The binder covers a helical surface on its target, a MarR family winged helix-turn-helix transcriptional regulator from Pseudomonadota. Small and aliphatic side chains lie toward one end of this surface, and a run of acidic residues extends toward the other.

Target: MIQHVPYWSYVVLPALLRRARTTYGDAMRKALAAVGCEDMPRNGLYVVGALSHGDLKLGDIIAQLGVSKQAGGQLVDALVLRGYVERAVDPEDRRRFVLTLTDRGRRAAAAQAIARDAIDEELIERLGEDKVMHAREVLGTLIDLRREGADAGQ

Starting 92-residue minibinder: MTYEEADKRLDEIQKEVDEAAKEANPDLFGYLDELQKLHTFYKEFQADLWKEYKEEEDEEKKAAIKKEIKKIVARRRRVLKVAKQVIKEGNQ

Predicted starting complex, target first:
Amino acid sequence: MIQHVPYWSYVVLPALLRRARTTYGDAMRKALAAVGCEDMPRNGLYVVGALSHGDLKLGDIIAQLGVSKQAGGQLVDALVLRGYVERAVDPEDRRRFVLTLTDRGRRAAAAQAIARDAIDEELIERLGEDKVMHAREVLGTLIDLRREGADAGQ
Amino acid sequence: MTYEEADKRLDEIQKEVDEAAKEANPDLFGYLDELQKLHTFYKEFQADLWKEYKEEEDEEKKAAIKKEIKKIVARRRRVLKVAKQVIKEGNQ
């Protein structure tokens, strides 16, 4: 008897990761729209998410998101224009700026975090905490493999 | 923040949201940042308890830790329910 095979058993892992990421992106954008933050630039939610953990410089955002300096600068400019982010004088170098969330930015950060956390809770309810933890270990290992490759000069 | 302070604050937010939702123009979205921070607090508290569980050898103490984790899971999920309520009612 031929068993039914779940699609994820034959979809290559990189394609599976890309498709699975869309579930989080869609949920976060829906939450942003629901709280009046529909004008969030496409990659802006990742900047806002990063800033929710503390103030950052443009260079930190570039490094964390893997974008060019030009793309990062344009994205930050759009976030400032739309009232999610503001520039504050860097207390360690008054010729530079740090990026901080506005009140609107904090509302957006919270809304998207809540949406992301709700998906995580749904996974836990369906699969149990153990399976979700193992999935996190797989993803963490993938991240470490890239970091170790970058540190290959050891 | 202590676990007891977080529990008290979550219950207060629930009551405040219920009362504010009766107003003609409720300002509910202000609660989202605090709710997100409470969810993070419960997640971190739960993670600390799982570490204690892993290190504990006494089966009665392990069972007590697991029972406490179940309470925290319920509170964590309650935060998300309140946040969904805030988003839904603030959007009206």

All structures and binding effects here are computed estimates, and none has been tested experimentally.

The binder's second helix rests against target V35, R107, A110 and I114 and forms hydrogen bonds to target D117 and E129. Its third helix offers two arginines to target E121. Each mutant is compared with the baseline, the top-scoring design up to that point. Residues belong to the binder unless marked as the target's.

K51->Y/Y53->K/V73->H scores far above the starting design. All three positions previously made little or no contact. Now Y51 lies against target M133, K53 forms a salt bridge with target D130, and H73 hydrogen-bonds to target E121 while touching target I124. W50 also switches its hydrogen bond from target E129 to D130. The replacements plausibly share the credit, and this becomes the baseline.

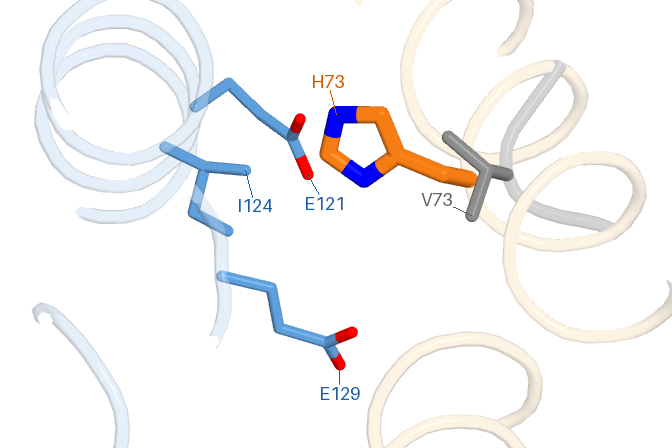
V73->H with target E121, I124 and E129, showing the old side chain in gray, the new one in orange and the target in blue. These views use one predicted model apiece and draw its polar contacts as dashes; the text goes by what most predictions agree on, which may be fewer bonds.

With Q46->L/W50->F/R77->I, the modelled interface deteriorates sharply. L46 loses the glutamine's hydrogen bond to target E129. F50, lacking the indole NH, cannot bond to target D130 and no longer reaches target H134, while I77 gives up a salt bridge with target E125. Stripping three polar partners from an acidic surface is the likely cost.

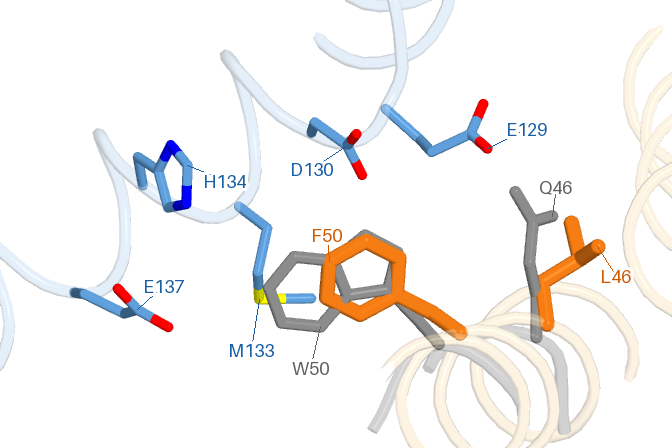
W50->F and Q46->L near target E129, D130, M133, H134 and E137.

Q36->N/I69->V/R77->Y is inferior by the score. N36 keeps target A110 but loses A113, and position 69 only grazes target E129 either way. Y77 still touches target E121 but cannot replace the salt bridge to E125, which suggests that charge is useful here.

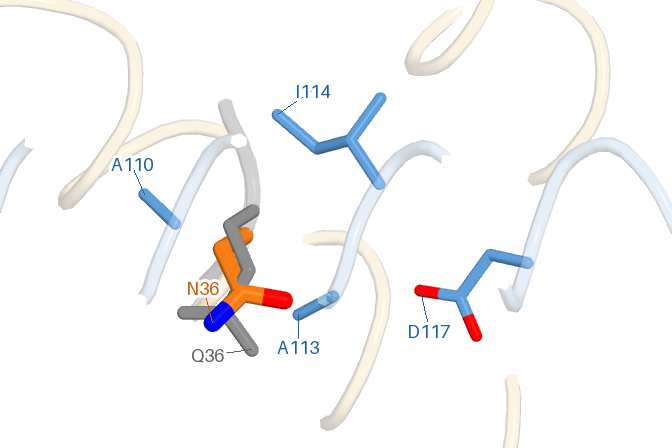
Q36->N beside target A110, A113, I114 and D117.

Q36->F/Q46->L/N91->F is expected to be a much weaker binder. F36 adds contact with target S52, and F91 trades a hydrogen bond to the backbone of target A34 for contact with target V35 and R107. L46 again lets go of target E129. Meanwhile F29, L32 and Y51 each lose a hydrophobic contact, so the new rings may disturb how the binder sits.

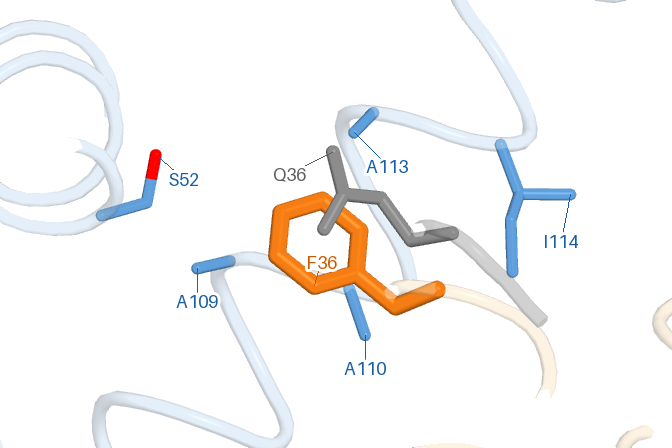
Q36->F among target S52, A109, A110, A113 and I114.

A24->G/V82->I is predicted to be tolerated, scoring about the same. Neither the loop position 24 nor the third-helix position 82 engages the target before or after, and the baseline stays.

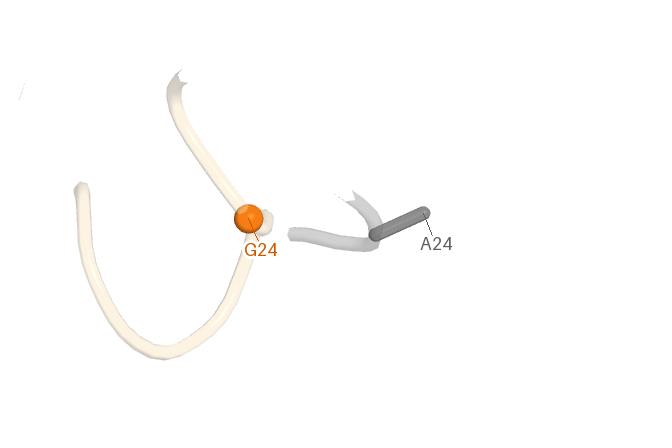
A24->G, with no target residue close enough to be drawn.

D33->H/Q46->T/R76->I scores below the baseline. H33 stays as distant from target R106 and A110 as the aspartate, and T46 loses the bond to target E129. I76 gains contact with target E121, where the arginine only brushed target I124. Removing a positive charge beside an acidic patch may outweigh that gain.

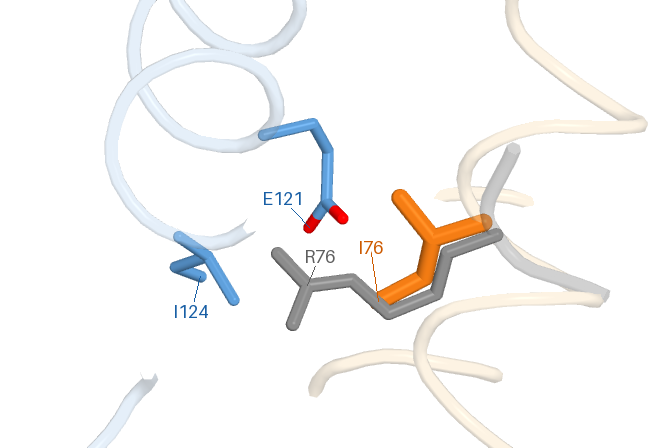
R76->I next to target E121 and I124.

L32->G/D33->E/K53->Q is predicted to be very damaging. E33 now reaches target R106, but G32 gives up the leucine's hold on target I114, and neutral Q53 loses the salt bridge to target D130. Glycine may also loosen the second helix.

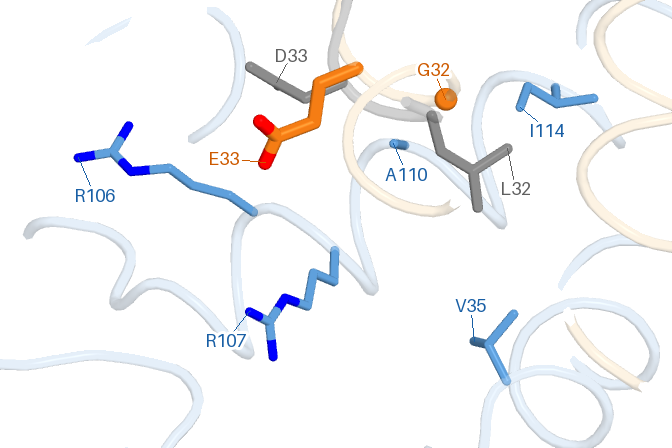
L32->G and D33->E with target V35, R106, R107, A110 and I114.

H73->Y/L80->A/I87->V falls far below the baseline in score. Y73 still touches target I124, but its hydrogen bond now goes to the backbone of target E121. A80 is too short to fill the leucine's place against target D117 and E121, a plausible source of the loss. V87, like the isoleucine, only skims target A34 and V35.

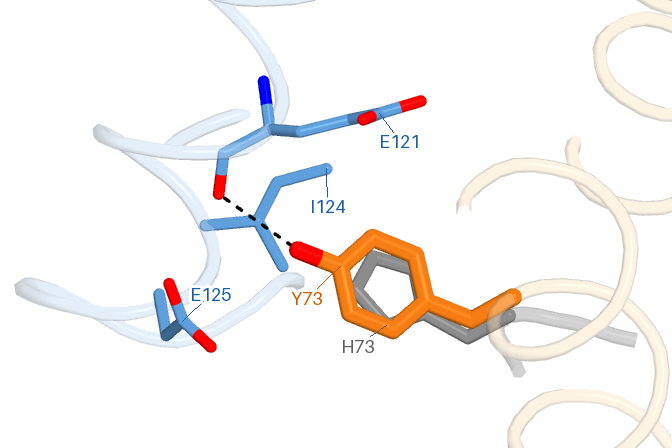
H73->Y alongside target E121, I124 and E125.

Q36->A/H39->S/A83->G is superior by the score. Each side chain shrinks: A36 touches target A110 but no longer A113, S39 keeps the hydrogen bond to target D117 with less bulk, and G83 loosens contact with target I114. L32 also slips from that isoleucine, but L80 gains both target I114 and A118. Smaller residues may let the helices settle more favorably, and all three are carried forward.

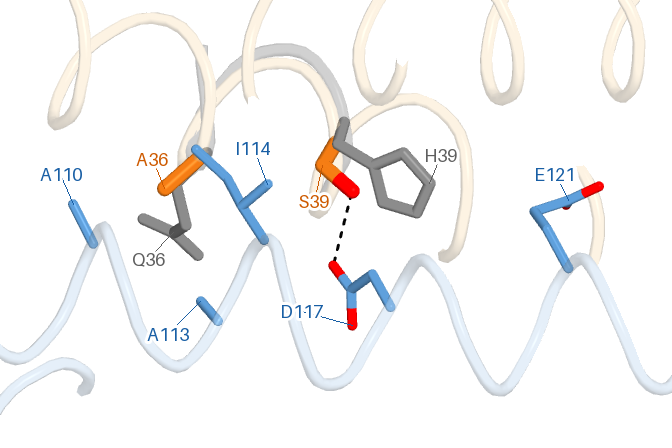
Q36->A and H39->S facing target A110, A113, I114, D117 and E121.

For Y51->H/I87->D, the prediction is much weaker binding. In the current baseline, Y51 hydrogen-bonds to target E137 and I87 nestles among target A31, V35, A111 and I114. H51 loses that bond, and D87 retains only a faint touch on target V35. A carboxylate is probably a poor match for such a nonpolar pocket.

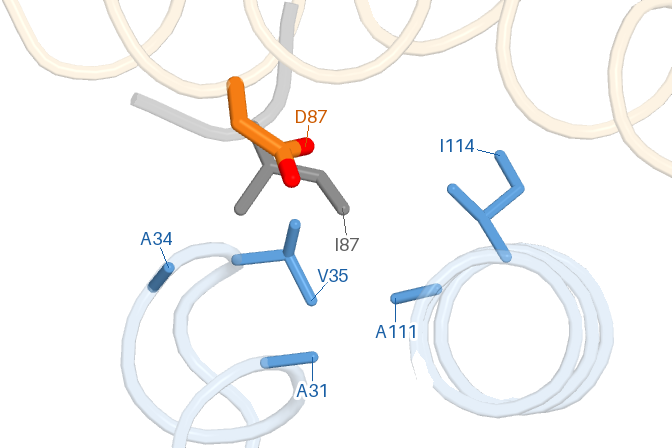
I87->D with target A31, A34, V35, A111 and I114.

The modelled interface improves with D33->E/Q46->A. One extra methylene lets E33 form a salt bridge with target R106, which the aspartate did not reach. A46 surrenders the hydrogen bond to target E129, but K70 now pairs with that glutamate. The Q46 bond is thus dispensable here, and the earlier decline involving E33 more likely came from its companion replacements. This mutant becomes the baseline.

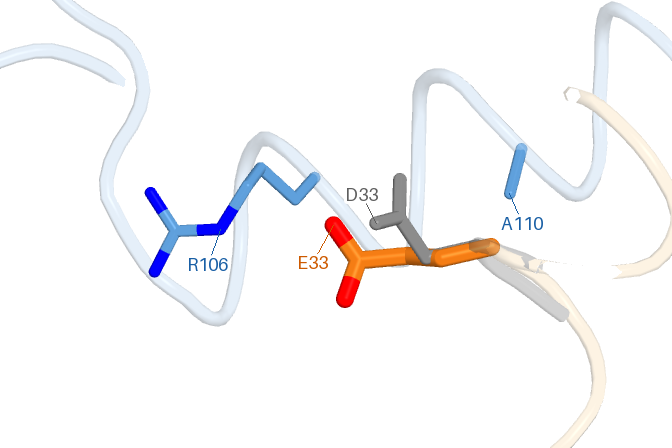
D33->E near target R106 and A110.

A36->S/K54->F/L80->Y is expected to bind more weakly. S36 keeps the contact with target A110, but F54 loses the lysine's salt bridge to target E137. Of the leucine's four partners, target I114, D117, A118 and E121, Y80 keeps only A118. I87 also loses most of its pocket, perhaps because the ring props the third helix away.

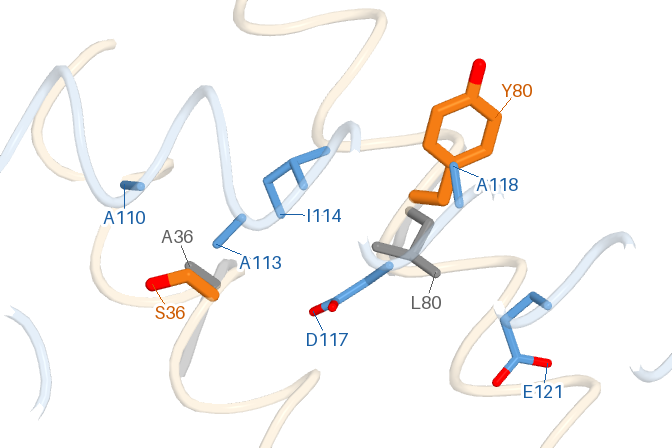
L80->Y and A36->S with target A110, A113, I114, D117, A118 and E121.

L32->H/A47->P/G83->A proves inferior by the score. H32 and A83 both firm up marginal contacts with target I114, and position 47 stays at the fringe of target M133. However, Y51 loses target M133 and K70 loses its salt bridge. Proline in the middle of the second helix is a reasonable suspect, since it interrupts backbone hydrogen bonding.

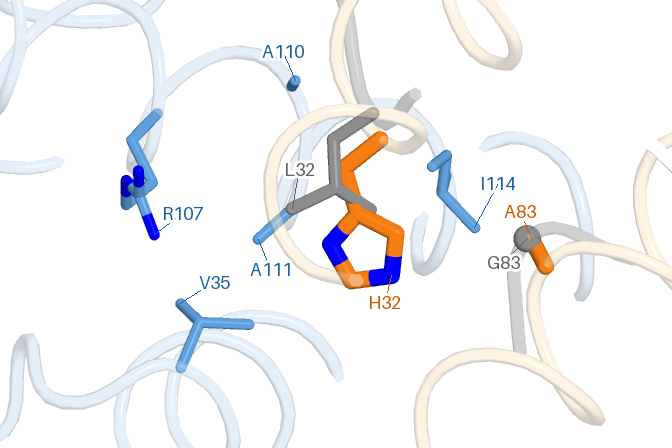
L32->H and G83->A around target V35, R107, A110, A111 and I114.

E33->D/S39->H/H73->L is predicted to be highly damaging. D33 loses the salt bridge to target R106, and L73 keeps target I124 but cannot hydrogen-bond to target E121. H39 bonds to target E121 as well as D117, which apparently does not compensate. K70 and R76 also lose salt bridges, to target E129 and D117 respectively.

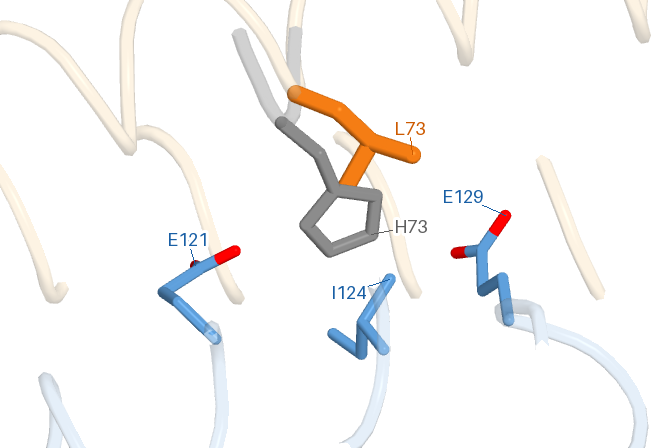
H73->L beside target E121, I124 and E129.

A36->Q/S39->H, which restores two starting residues, scores below the baseline. Q36 regains target A113, and H39 presses against target D117 while keeping the hydrogen bond. Yet K70 loses its bridge to target E129, and H73 and R76 lose close contacts with target E121 and D117. Bulk at this pair of positions seems to come at the third helix's expense.

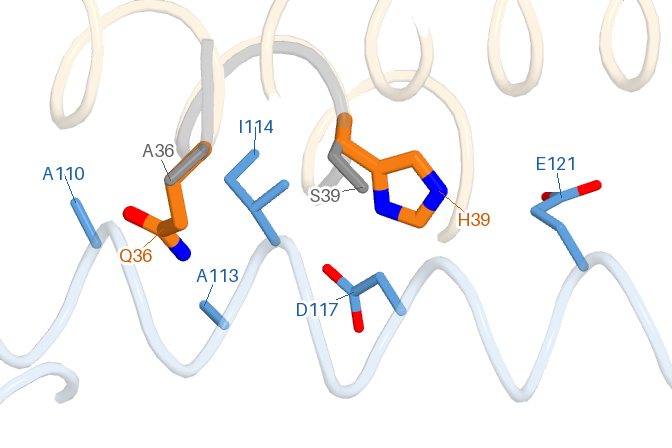
A36->Q and S39->H opposite target A110, A113, I114, D117 and E121.

The best design overall carries D33->E/Q36->A/H39->S/Q46->A/K51->Y/Y53->K/V73->H/A83->G. It scores far above the start, and its interface is predicted with confidence.

Final design: MTYEEADKRLDEIQKEVDEAAKEANPDLFGYLEELAKLSTFYKEFAADLWYEKKEEEDEEKKAAIKKEIKKIHARRRRVLKVGKQVIKEGNQ

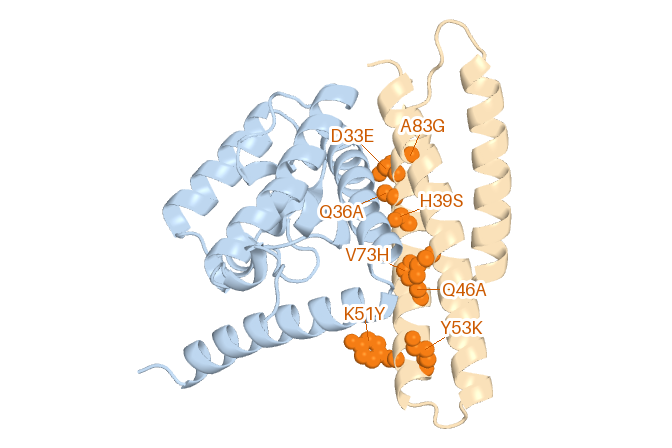
The final complex, with the target in pale blue, the binder in pale orange and side chains that differ from the start as orange spheres.

The predictions favor a binder that matches both characters of this surface, although replacements came in groups and individual roles remain inferences. At the nonpolar end, they favor medium-sized aliphatic side chains: I87 among target A31, V35, A111 and I114, and L80 against target I114 and A118. F29 covers target V35 and R107, while position 33 needs a glutamate's reach to pair with target R106. Positions 36 and 39 do better as a small pair, with serine sufficient to bond target D117.

Along the acidic stretch, the models favor hydrogen-bond donors and positive charges: H73, R76 and R77 around target E121, K70 at target E129, W50 and K53 at target D130, and K54 at target E137, with Y51 resting on target M133. They disfavor swapping these polar partners for purely hydrophobic groups, placing a charge at 87, putting a ring or a much shorter side chain at 80, and introducing proline into the second helix. Extra local contact is no guarantee of a better prediction, especially when it displaces contacts elsewhere.